# Side-chain substitutions in a minibinder against a bacterial nucleoside 2-deoxyribosyltransferase

A phenylalanine stands at the end of one helix of this bacterial nucleoside 2-deoxyribosyltransferase, just before a short loop. With neighbouring helices, it forms the surface considered here for a 94-residue minibinder. All structures and effects on binding below are computed predictions, not laboratory measurements.

Target sequence: MYFQIIMPVGSNPDAVRKQAMIQGITEFTAIKPHFPRYATEDPVFNLQATLQNLKGASFVLADLSLERPSCYYELGLAEALGKPVYLIAEESTDIHQTASRRLVRFYRGDEEFKNLITKILAEGVGSWENS

Starting binder sequence: SKARKRLLIEEAKAAVKKILSSDHPNLDEEVKANLIRVNAKQLFIKLGFPAPKNGDVIFDFDEDGEIKSATYIKDPSLPPSTDVTVDLRKIASQ

Predicted structure:
Amino acid sequence: MYFQIIMPVGSNPDAVRKQAMIQGITEFTAIKPHFPRYATEDPVFNLQATLQNLKGASFVLADLSLERPSCYYELGLAEALGKPVYLIAEESTDIHQTASRRLVRFYRGDEEFKNLITKILAEGVGSWENS
Amino acid sequence: SKARKRLLIEEAKAAVKKILSSDHPNLDEEVKANLIRVNAKQLFIKLGFPAPKNGDVIFDFDEDGEIKSATYIKDPSLPPSTDVTVDLRKIASQ
Repeated sequence: MYFQIIMPVGSNPDAVRKQAMIQGITEFTAIKPHFPRYATEDPVFNLQATLQNLKGASFVLADLSLERPSCYYELGLAEALGKPVYLIAEESTDIHQTASRRLVRFYRGDEEFKNLITKILAEGVGSWENS
Repeated sequence: SKARKRLLIEEAKAAVKKILSSDHPNLDEEVKANLIRVNAKQLFIKLGFPAPKNGDVIFDFDEDGEIKSATYIKDPSLPPSTDVTVDLRKIASQ
């Protein structure tokens, strides 16, 4: 059982730290994160692999910080597949058009990030819409 | 099966003890509290009880600090009579 993470990884100084915080938190849960790959590891976007990862996920967590077009594209795929989506962003991030944008939860700094992740984990593991 | 349910309960107890005793830098007190709630909800689902989709599940502890029950709280603003409590010691002893 895993949840799919959509987040900025390339040219993002916070990527490693945010992934480490999620990994440390999920050491204590049965559900595990599936992180996006860095562009240098696979420079060509693989639509089929992306769709398979989204289809197999219990839910999707999307961090819309840095307003990346690639993150919005993958979010659109998740929404089209009918996946439960949970949207977060750094405070003051402009949120662009998406079906779920009114549901974005903002965080300020690492402590709010960690607390928000654990709240979303509690919500996501109980989603009966996917059972 | 009764044996599977006992194993699931013992695994949850061990996870909660590990969380409470952890000094991991990513686990402050609020994170720990939330993780304990995640584990309670996961146990509730694994035991086959009705969905806690829009509610929370908490563990209830005895005087020795051991888990005795799990309580589903749909809405904390509602009377406690709307809560559902499952006695985990009875399940584990059967």

The starting design has no reliably predicted placement on the target. Every substitution is in the binder, and each design is built from, and compared with, the best design so far.

## Q42E

Q42E makes predicted binding much stronger and is carried forward. The new glutamate, in the binder's second helix, lies against target T29, A30 and V125 and hydrogen-bonds to the backbone of A30 and I31. A carboxylate is well suited to accepting bonds from backbone NH groups, which may explain why the binder now settles in place.

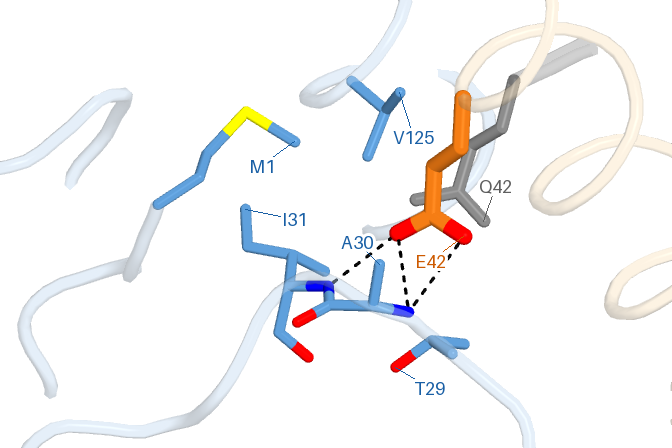
Q42E near target T29, A30, I31 and V125, with the old side chain gray, the new one orange and target residues blue. Throughout, dashed lines are the polar contacts of just the one model drawn; the description keeps to bonds found in a majority of the models.

## V38L+E42Y+A51E

With V38L+E42Y+A51E, predicted binding is weaker, and the set is dropped. Tyrosine 42 bonds to target E129 but gives up the backbone bonds, while leucine 38 trades target T29 for V125 and W128. Loop glutamate 51 only grazes the target. The whole binder shifts, so no single cause stands out.

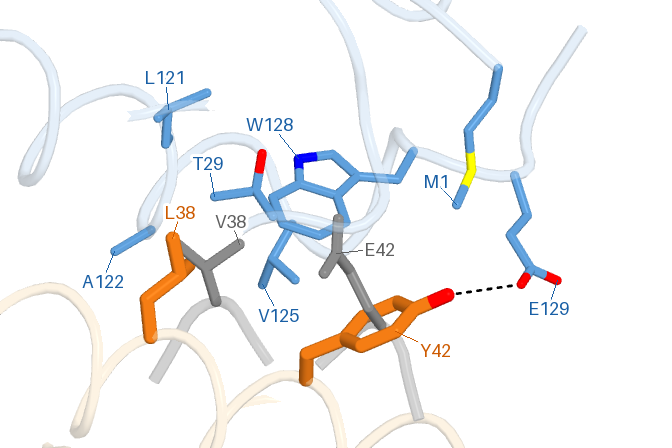
E42Y and V38L near target T29, L121, A122, V125, W128 and E129.

## N26L+D28S+S69A

N26L+D28S+S69A gives stronger predicted binding and becomes the best design so far. In a binder loop, leucine 26 loses asparagine's hydrogen bond to target K114 but gains contact with M21 and G24. Serine 28 replaces an aspartate that sat near the like-charged target E111, and bonds to E111 and N115. Added nonpolar contact and relieved repulsion could both contribute; strand position 69 stays off the interface.

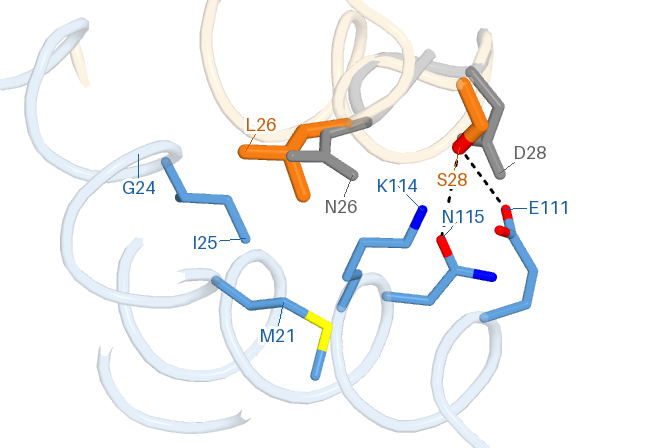
N26L and D28S near target M21, G24, E111, K114 and N115.

## K41I+E42L+K53N

Predicted binding is far weaker for K41I+E42L+K53N, which is discarded. Binder K41 had bonded to the backbone of target A122 and V125, and E42 to that of A30 and I31. Their nonpolar replacements still touch the target but cannot form these bonds. A new main-chain bond between asparagine 53 and target G126 apparently does not compensate.

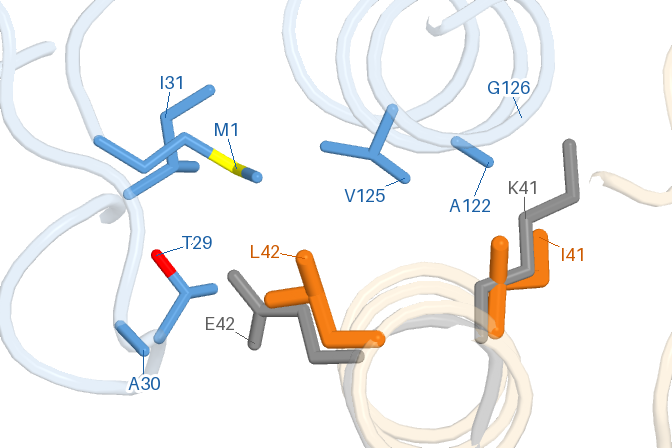
E42L and K41I near target A30, I31, A122 and V125.

## K46R+I58V

K46R+I58V weakens predicted binding and is not kept. Position 46, in the second helix, only brushes target A30 as either lysine or arginine, and strand position 58 makes no lasting contact. The contacts do not explain the loss.

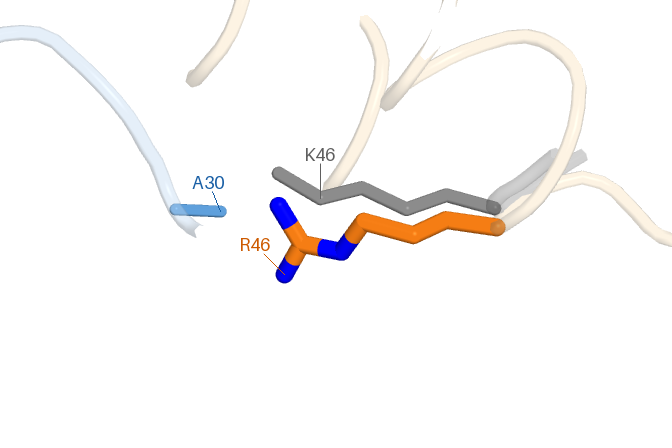
K46R beside target A30.

## H24S+F44Y

Stronger predicted binding follows H24S+F44Y, and both substitutions are retained. Neither loop position 24 nor helix position 44 holds a contact with the target, before or after. Binder I45 regains a contact with target V125 lost earlier, so the benefit may be indirect.

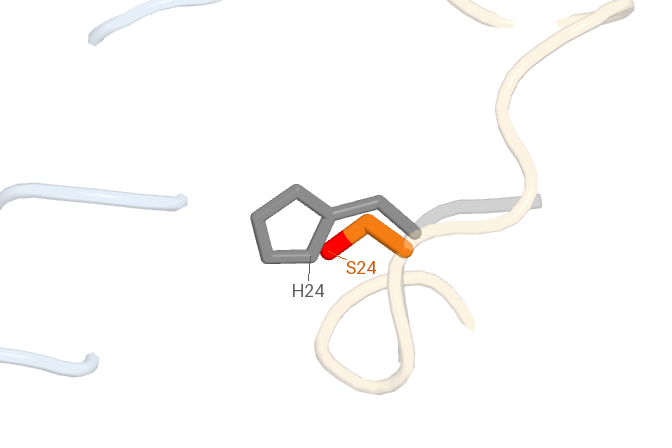
H24S, with no target residue close enough to be drawn.

## L26V+E42R+K46I

L26V+E42R+K46I leaves predicted binding much weaker and is set aside. Arginine 42 forms a salt bridge with target E129, which isoleucine 46 also touches, but the backbone bonds to A30 and I31 disappear. The shorter valine 26 bonds to target K114 through its main chain yet no longer reaches M21 or G24. Either loss could outweigh the new charge pair.

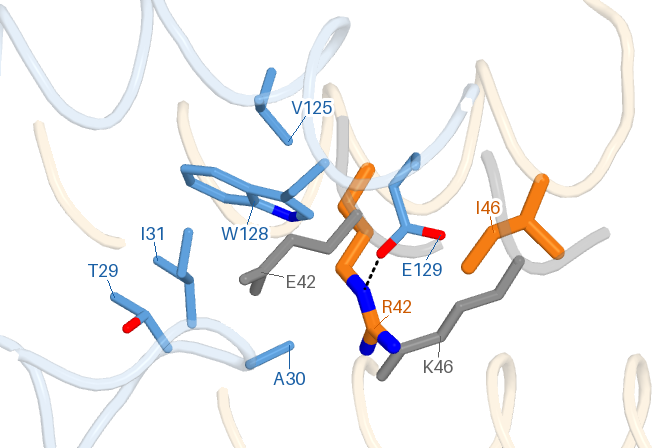
E42R and K46I near target A30, I31 and E129.

## E10L

Predicted binding is essentially unchanged by E10L, so the glutamate stays. Neither side chain at this first-helix position engages the target.

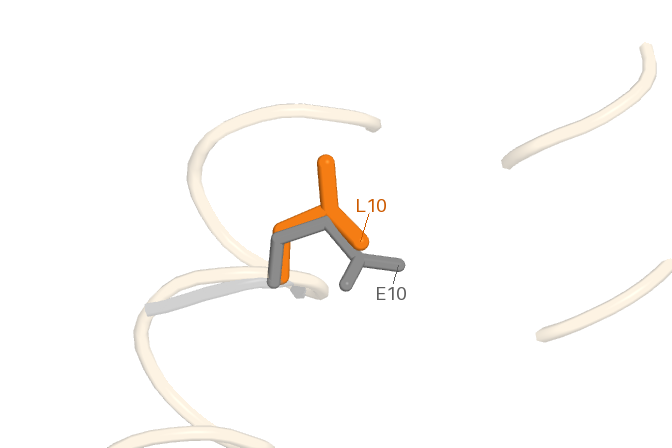
E10L, with no target residue within drawing range.

## A14T+A15R

A14T+A15R also leaves predicted binding about the same and is not adopted. From the first helix, arginine 15 reaches target F28 and T29, which alanine did not, while position 14 remains out of contact. Binder V31 and N34 lose contact with target T118 and K119 respectively, perhaps offsetting the gain.

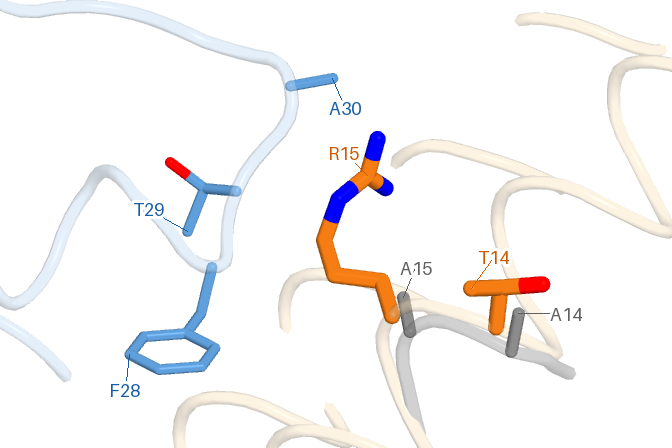
A15R and A14T near target F28, T29 and A30.

## V31T+N34E+K41L

V31T+N34E+K41L sharply weakens predicted binding and is rejected. Along the second helix, valine 31 had rested against target K114, N115 and T118, whereas the more polar threonine only skims the last two. Glutamate 34 loses asparagine's hydrogen bond to target T118, and leucine 41 loses lysine's backbone bonds. Binder E30 also parts from target N115 and K119, so the damage appears spread along the helix.

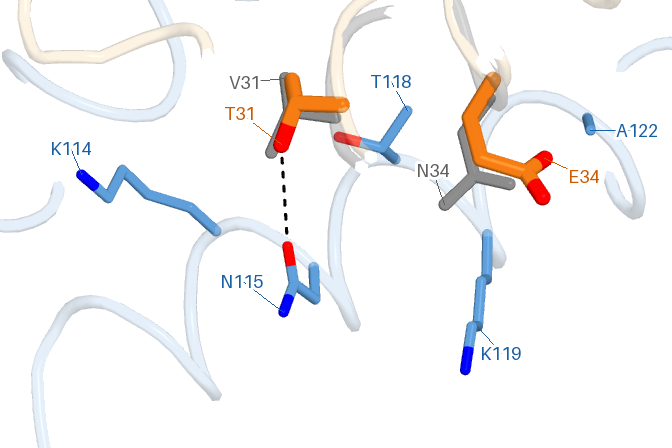
N34E and V31T near target K114, N115, T118 and K119.

## A15R

Alone, A15R makes no appreciable difference to predicted binding and is not kept. The arginine meets target F28, while binder N34 and K53 lose contact with target K119 and S127 respectively. Reaching the aromatic ring is evidently not enough by itself.

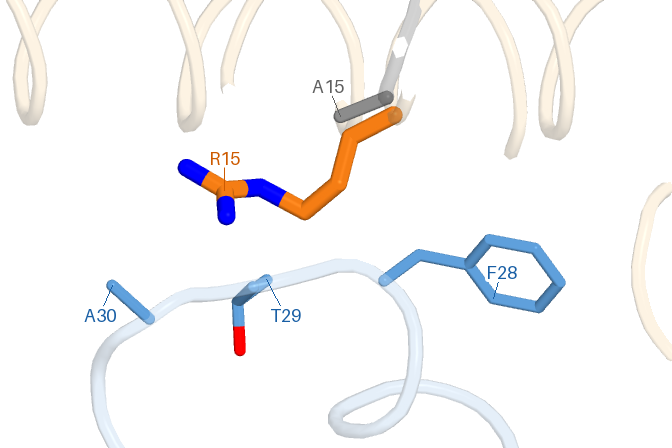
A15R near target F28, T29 and A30.

## G65D

With G65D, predicted binding holds level, and the glycine remains. This loop position has no lasting target contact with either residue.

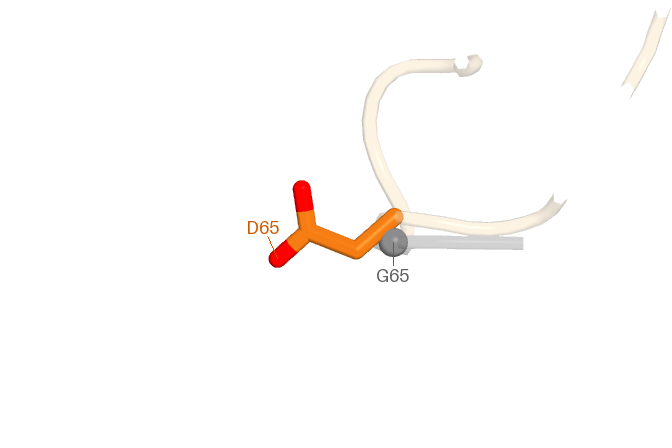
G65D, with no target residue near enough to show.

## V38A

Predicted binding becomes much weaker with V38A, which is dropped. Valine 38 sits against target T29, L121 and A122, but alanine reaches only A122, and binder E42 also loses contact with T29. Because this substitution stands alone, it is good evidence that the nonpolar patch needs more bulk than a methyl group.

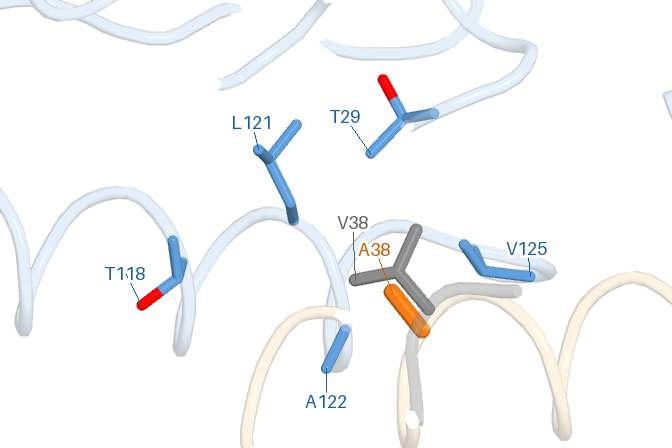
V38A near target T29, L121 and A122.

## K46I+A51Q

K46I+A51Q yields far weaker predicted binding and is discarded. Isoleucine 46 loses lysine's faint contact with target A30. Loop position 51 moves from target G126 to W128, and binder K53 leaves target S127. The larger glutamine may displace the loop, though these modest changes hardly explain so large a loss.

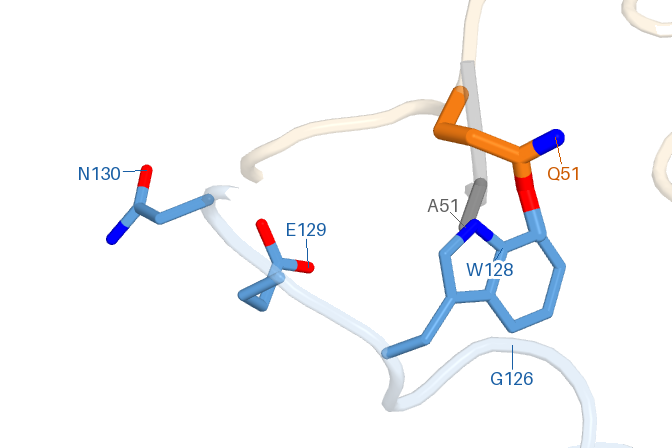
A51Q near target G126, W128 and E129.

## A15R+I45V+P52T

Predicted binding is stronger with A15R+I45V+P52T, the new best design so far. Arginine 15 now lies across target F28, T29 and A30, valine 45 preserves the contact with V125, and loop threonine 52 lightly meets G126 and E129. Binder S28 gains a bond to target E111, although binder E30 loses its salt bridge to K119 and approaches the like-charged E111. Since A15R alone was neutral, the gain probably depends on one or both of its companions.

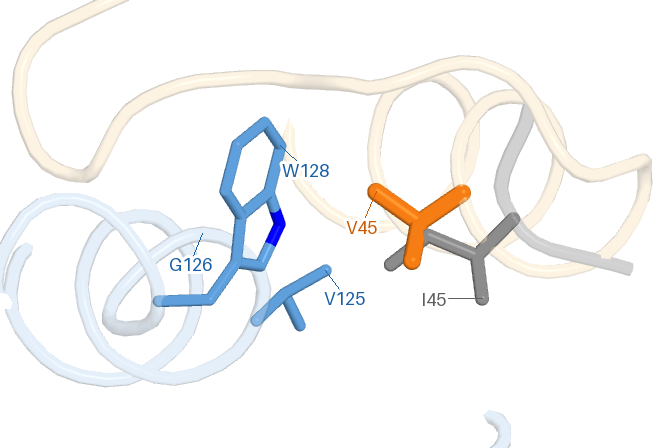
I45V near target V125, G126 and W128.

## K53L

K53L results in weaker predicted binding, so the lysine stays. In its loop, lysine 53 touches target Y86 and E123, whereas leucine keeps only E123, and binder V45 slips away from target V125. Lysine's reach, and perhaps its positive charge near a glutamate, seems to suit this spot.

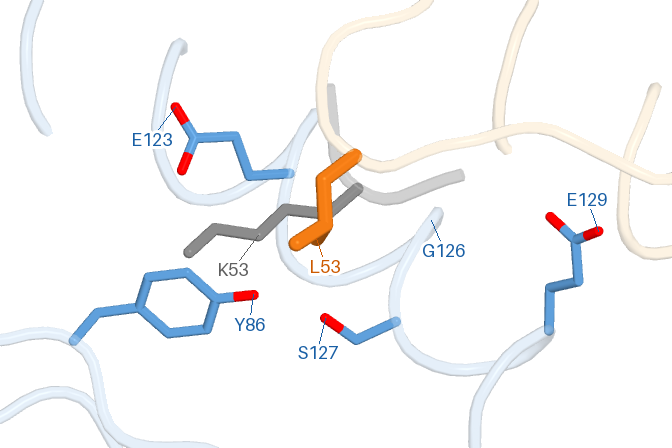
K53L near target Y86 and E123.

## K46W

K46W leaves predicted binding much as it was and is not adopted. Where lysine only brushed target A30, tryptophan lies against M1, A30 and W128. More contact does not necessarily bring a predicted gain.

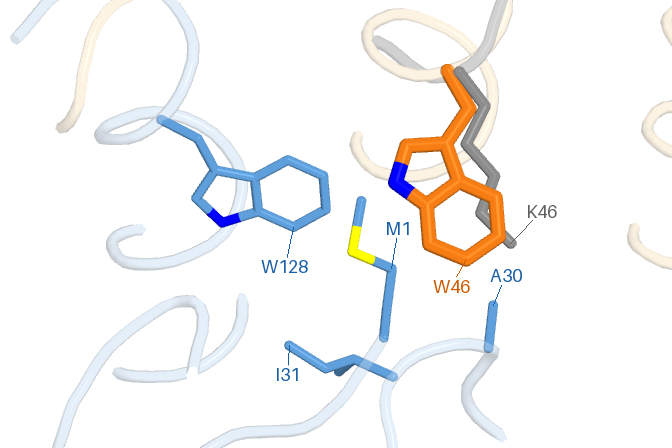
K46W near target M1, A30 and W128.

## The resulting design

The best design overall carries A15R+H24S+N26L+D28S+Q42E+F44Y+I45V+P52T+S69A. Its predicted binding is far stronger than that of the start, and its interface is modelled with confidence.

Final binder sequence: SKARKRLLIEEAKARVKKILSSDSPLLSEEVKANLIRVNAKELYVKLGFPATKNGDVIFDFDEDGEIKAATYIKDPSLPPSTDVTVDLRKIASQ

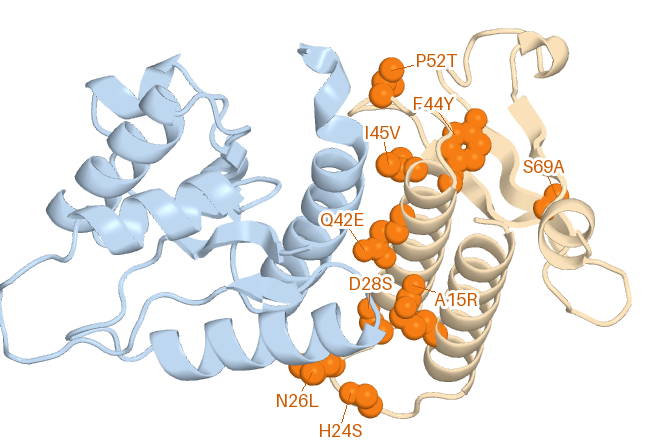
The final complex, with the target pale blue, the binder pale orange and side chains that differ from the start as orange spheres.

## What the target wants from a binder

The predictions favor an interface built on the binder's second helix. Single substitutions give the clearest evidence: glutamate at 42 to bond with the backbone of target A30 and I31, and valine rather than alanine at 38 to cover T29, L121 and A122. They likewise favor lysine over leucine at loop position 53, beside target Y86 and E123.

Combined substitutions suggest keeping lysine at 41 for the backbone of target A122, asparagine at 34 for T118, leucine at 26 for M21 and G24, and a small, uncharged hydrogen-bonding residue at 28 for E111. In the final model, binder R15, K18, I19, L27 and L35 surround target F28, and binder V45 touches target V125.

The predictions argue against shrinking position 38 or trading the backbone bonds of 41 and 42 for nonpolar contact or a salt bridge. More tentatively, they discourage an acidic residue facing target E111, isoleucine at 46 and longer side chains at 51.